Engineer: How does a small helical protein grip a surface where nonpolar side chains lie among charged ones? That is the problem posed by this site on UPF0125 protein A9308_05405 from Moraxella atlantae.

The target sequence is: MLNQPCQNIAITLAFAPDRVTQLHERLSVPVGCTAAQALALSDWQVRYPWVTQCQIGVFGRKIDWQTPLQDGDRLEFYRPLMIDPMRKRQLKLVRKASKN

The starting minibinder is: NAAEEFINKAEEKGLSPEMLERFEVQAVYIFTELKEEPKKTEEKIRKYVKEALGSEEEFRKIIDELSDLAIEIVKKNQ

Analyst: Every structure and outcome here is predicted from a modelled interface, not measured. The binder's first helix lies along a target loop carrying Arg19, Val20 and Gln22. Its second helix crosses the target's strands at Ala14, His24, Arg74, Glu76 and Tyr78, and its third reaches target Phe59 and Arg74. Each variant is compared with the parent sequence, meaning the best design so far.

Engineer: What happens with binder Glu11 to Lys, in the first helix?

Analyst: It is predicted to bind far worse. Glu11 forms a salt bridge with target Arg19, and lysine would put a positive charge beside that arginine. Repulsion is a likely cause, though the variant has no reliable pose to inspect. Glu11 stays.

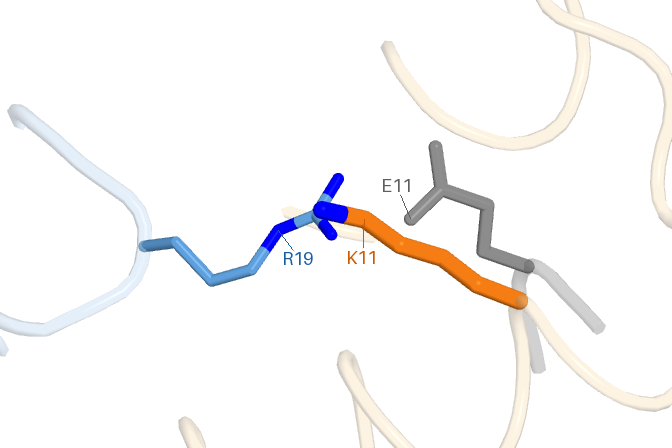
Glu11 to Lys beside target Arg19, with the variant laid onto the parent's pose and the old side chain gray, the new one orange and target residues blue. Dashes in these pictures mark polar contacts in a single prediction; only those that persist from model to model count as bonds in the text.

Engineer: And Glu24 to Tyr, in the binder's second helix?

Analyst: Computed binding goes down sharply. Glu24 pairs with target Arg19 and Arg79, whereas the tyrosine variant cannot be placed with confidence. A bulky neutral ring probably cannot replace a carboxylate between these positive side chains, so the parent sequence stands.

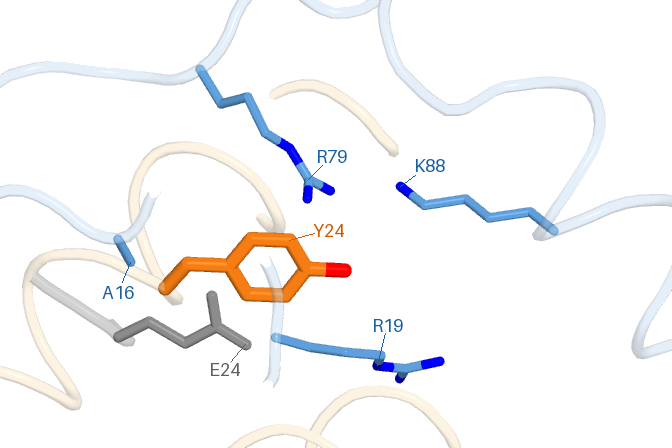
Glu24 to Tyr, with target Ala16, Arg19, Arg79 and Lys88.

Engineer: What about Glu21 to Thr, a turn earlier on that helix?

Analyst: That variant is predicted to bind better, and it becomes the parent sequence. Both glutamate and threonine only graze target Tyr78, Arg79 and Leu81, so the contacts don't explain the gain. A small, uncharged side chain may simply suit this edge of the site.

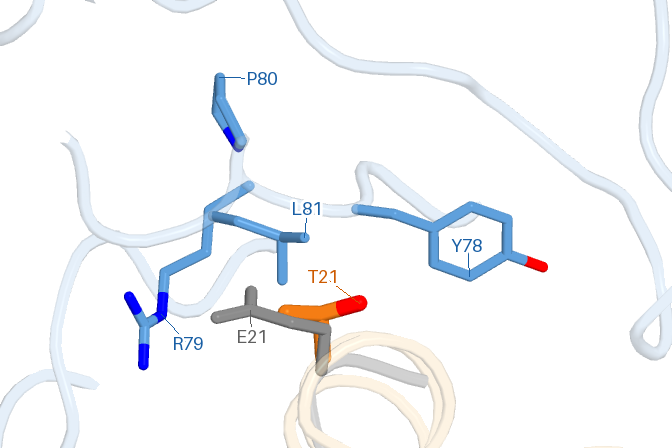
Glu21 to Thr, with target Tyr78, Arg79, Pro80 and Leu81.

Engineer: Suppose binder Glu24 to Leu comes together with Glu51 to Arg in the third helix.

Analyst: The pair is expected to hurt badly and is not kept. Leucine cannot make Glu24's salt bridges to target Arg19 and Arg79. Binder Glu51 rests against target Phe59 and pairs with Arg74, though it also sits near the like charge of Glu76; arginine reverses those charge relationships. No dependable pose emerges, and the blame can't be divided between the mutations.

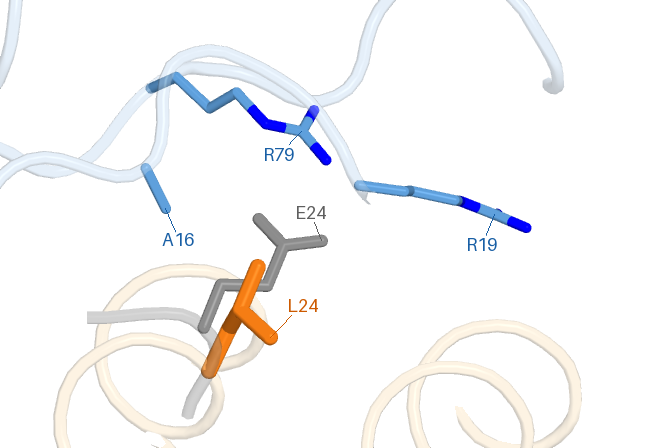
Glu24 to Leu, with target Ala16, Arg19 and Arg79.

Engineer: How does Val25 to Tyr fare, in the binder's second helix?

Analyst: Predicted binding is far worse, so valine remains. Val25 nestles against Ala14, Glu76 and Tyr78 on the target's strands, while the tyrosine variant finds no convincing placement. The likely reason is that the helix lies too close to the strands to admit a larger side chain.

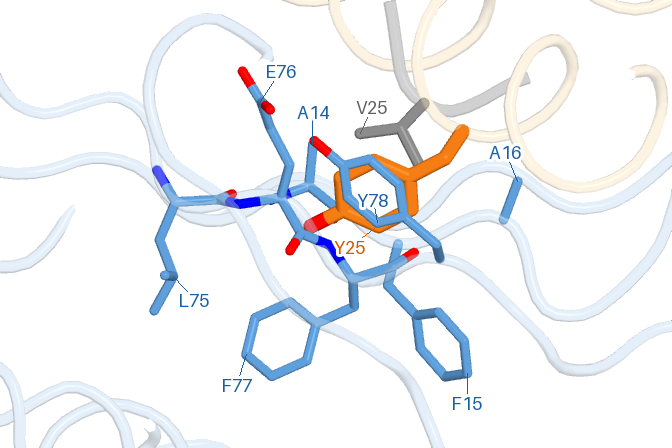
Val25 to Tyr laid onto the parent's pose, with target residues including Ala14, Glu76 and Tyr78.

Engineer: What of Glu33 to Lys in the binder's second helix, with Glu42 to Asp in its third?

Analyst: Computed binding goes up a great deal, and both mutations join the parent sequence. Glu33 only brushes target His24, Arg26 and Arg74, and Lys33 has no lasting contact, nor does either residue at position 42. Elsewhere, binder Asn1 gains a hydrogen bond to target Gln22, while binder Tyr48 and Glu51 let go of target Arg74, and Glu51 also leaves Phe59. These shifts don't readily explain so large a gain, and neither mutation can be credited alone.

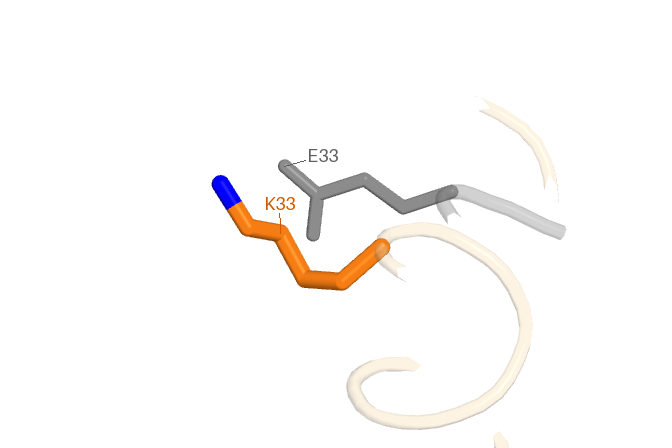
Glu33 to Lys, with the old binder laid onto the new pose and no target residue near enough to draw.

Engineer: And Asp68 to Glu, in the binder's fourth helix?

Analyst: Predicted binding is about the same. Neither side chain holds a contact with the target, and the charge is unchanged. The parent sequence keeps Asp68.

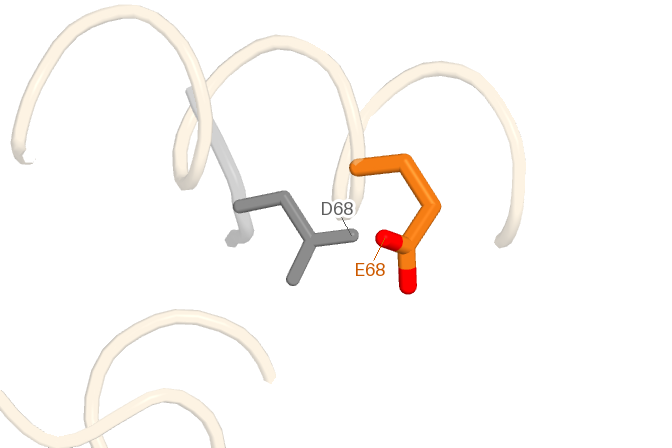
Asp68 to Glu, with no target residue close enough to show.

Engineer: What does Val28 to Ser do in the second helix?

Analyst: It is expected to hurt greatly. Binder Val28 sits against target Ala14, Gln22 and His24. Serine still meets Gln22 and forms a hydrogen bond to His24, but gives up the packing on Ala14 and His24. Binder Pro17 picks up target Leu81, while binder Asn1 loses its bond to Gln22. The new polar contact apparently cannot repay the lost nonpolar surface, and Val28 stays.

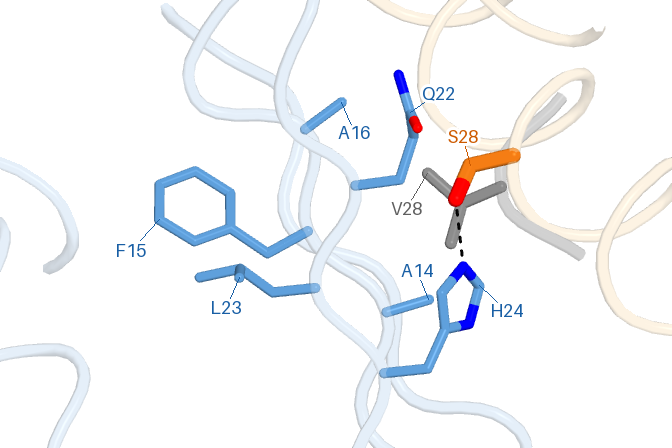
Val28 to Ser, with target residues including Ala14, Gln22 and His24.

Engineer: Back at binder position 21, what about Thr21 to Asp?

Analyst: Computed binding drops steeply, so threonine is retained. Where Thr21 only skims the target, aspartate lies against Arg79 and forms a salt bridge with it, but binder Val28 loses target Ala14. The new pairing may draw the helix out of its seat. With glutamate also behind threonine, this position seems unsuited to an acid despite the nearby arginine.

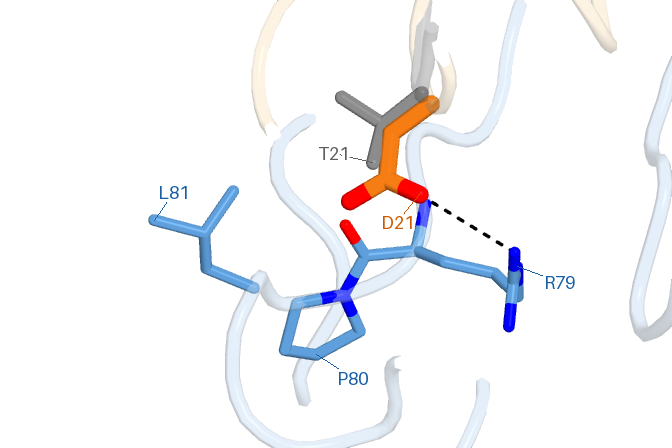
Thr21 to Asp, with target Arg79, Pro80 and Leu81.

Engineer: How about Val25 to Ile, along with Ala52 to Val in the binder's third helix?

Analyst: Together they are predicted to bind far worse, and neither is carried forward. Ile25 keeps valine's partners and adds target Phe15 and Ala16, while position 52 loses its faint touch on target Arg74. Binder Glu18 and Arg22 gain contacts with target Lys62, but binder Asn1 and Ala3 lose their hold on the target loop at Val20 and Gln22. Extra bulk may tilt the binder, although either mutation could be responsible.

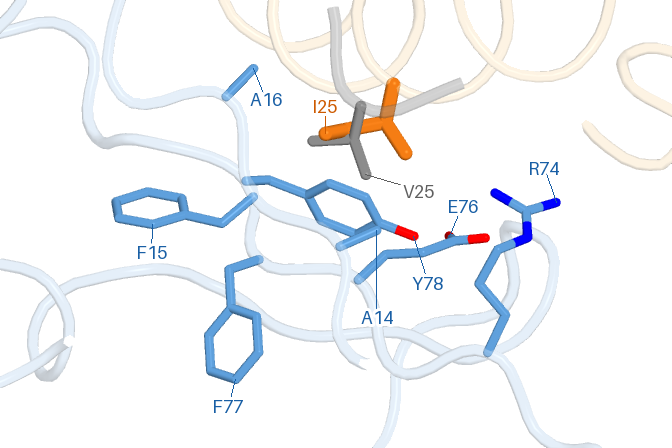
Val25 to Ile, with target residues including Ala14, Phe15, Ala16, Glu76 and Tyr78.

Engineer: And Glu4 to Gln, in the binder's first helix?

Analyst: That mutation is expected to hurt a lot. Glu4 lies against target Arg19 and Val20 in the parent sequence, and glutamine keeps only Val20. Binder Ile7 also loses Arg19, Asn1 loses its hydrogen bond to the Val20 backbone, and Val28 loses target Ala14. Since the side chains are similar in size, the negative charge probably helps hold Arg19 in place, even without a salt bridge. Glu4 stays.

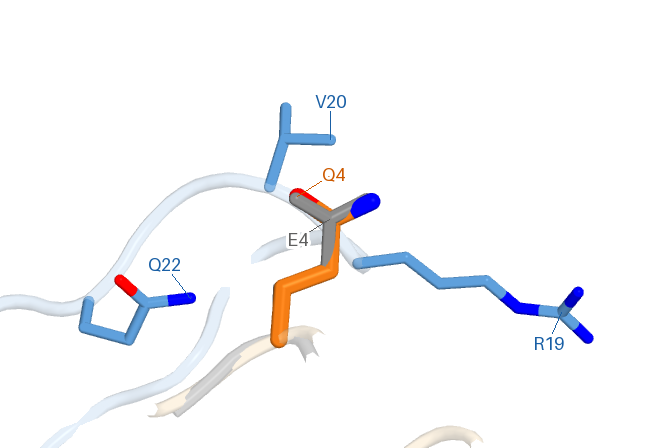
Glu4 to Gln, with target Arg19, Val20 and Gln22.

Engineer: What follows from Tyr29 to Ile, in the binder's second helix?

Analyst: Computed binding is essentially unchanged. Tyr29 makes hydrogen bonds to the target in the starting design, but in the parent sequence it only leans on target Arg74. Isoleucine touches Arg74, Ala14 and Glu76, while binder Val28 loses Ala14. The exchange seems to be an even one, and tyrosine remains.

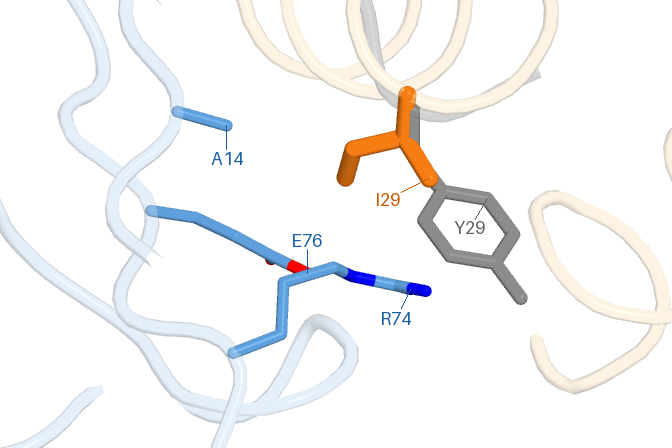
Tyr29 to Ile, with target Ala14, Arg74 and Glu76.

Engineer: What about Ile7 to Trp, in the first helix?

Analyst: It is predicted to bind much worse and is set aside. Both side chains rest on target Arg19, but with tryptophan, binder Val28 comes away from target Ala14 and His24. The large ring may act as a wedge that loosens the neighbouring helix.

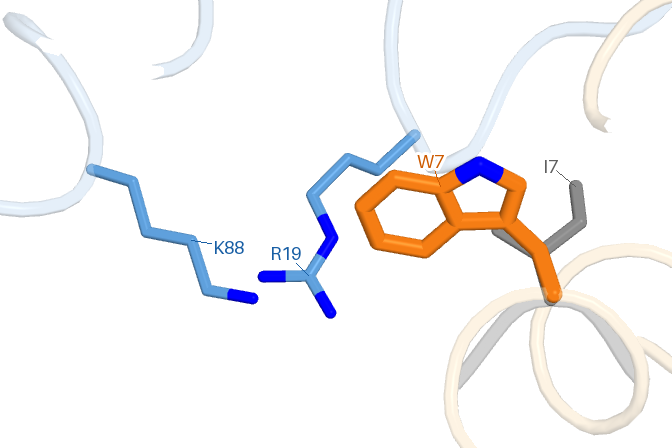
Ile7 to Trp, with target Arg19 and Lys88.

Engineer: And Glu18 to Asp, near the start of the binder's second helix?

Analyst: It is expected to make little difference. Either acid only grazes target Leu81, so shortening the side chain presumably costs little. The parent sequence keeps Glu18.

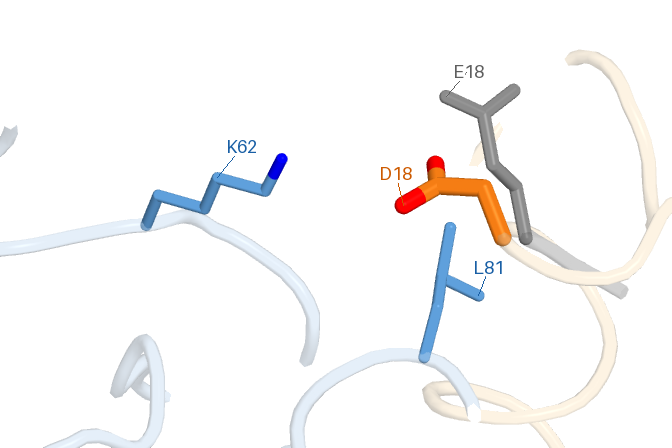
Glu18 to Asp, with target Lys62 and Leu81.

Engineer: How does Phe23 to Leu do, on the same helix?

Analyst: This mutation is expected to help, and it enters the parent sequence. Neither residue has a persistent contact with the target, and binder Asn1 loses its hydrogen bond to target Gln22, so the contacts don't account for the gain. Leucine might alter how the binder's own helices fit together, but that is conjecture.

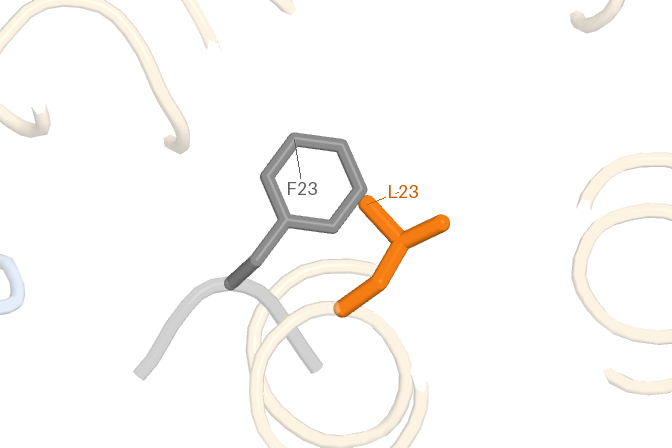
Phe23 to Leu, with no target residue near enough to appear.

Engineer: What happens with Glu18 to Trp plus Glu24 to Pro, both in that helix?

Analyst: Computed binding goes far down, and the parent sequence is unchanged. Binder Glu18 now rests on target Leu81, and Glu24 bridges target Arg19 and Arg79; the variant has no trustworthy pose. Proline removes the bridging charge and tends to disrupt helices, which fits the other losses at position 24, but the tryptophan may contribute too.

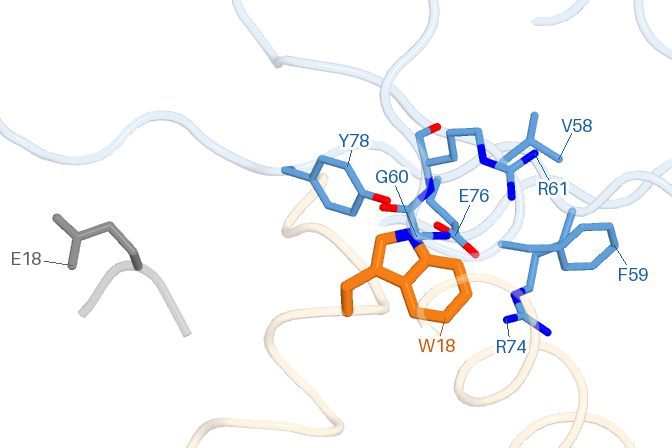
Glu18 to Trp laid onto the parent's pose, with target residues including Phe59, Gly60, Arg61 and Tyr78.

Engineer: Which design comes out best overall?

Analyst: The one carrying Glu21 to Thr, Phe23 to Leu, Glu33 to Lys and Glu42 to Asp. It is predicted to bind far better than the start, and its interface is modelled with confidence.

Its sequence is: NAAEEFINKAEEKGLSPEMLTRLEVQAVYIFTKLKEEPKKTDEKIRKYVKEALGSEEEFRKIIDELSDLAIEIVKKNQ

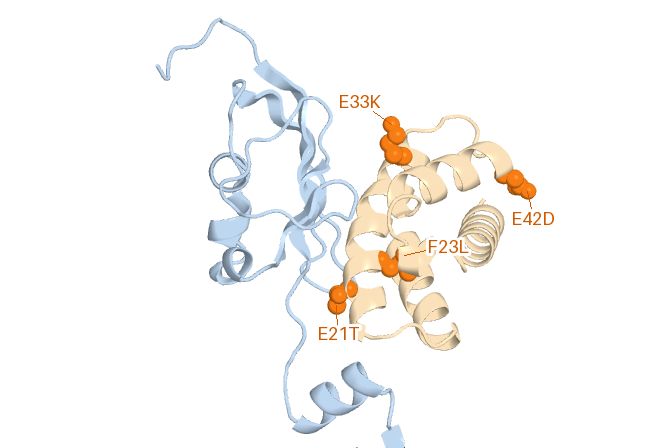
The whole final complex, with the target pale blue, the binder pale orange and side chains that differ from the start as orange spheres.

Engineer: So what does this target want from a binder?

Analyst: The predictions favor acids placed around the target's loop arginines: binder Glu11 paired with Arg19, Glu24 between Arg19 and Arg79, and Glu4 alongside Arg19. Over the strands they favor compact nonpolar side chains, with binder Val25 on target Ala14, Glu76 and Tyr78, and Val28 on Ala14, Gln22 and His24. At the edges they prefer isoleucine to tryptophan at binder position 7, and a small neutral threonine at 21, which ends up against target Leu81. Binder positions 18, 29 and 68 tolerate aspartate, isoleucine and glutamate, respectively.

The predictions argue against giving up the acids at binder positions 4, 11 and 24, adding bulk at 7 or 25, making 28 small and polar, or putting an acid at 21. A new salt bridge or hydrogen bond is no assurance of better computed binding when packing on the strands is lost. What they favor is keeping the central acids and valines intact while varying positions that scarcely touch the target.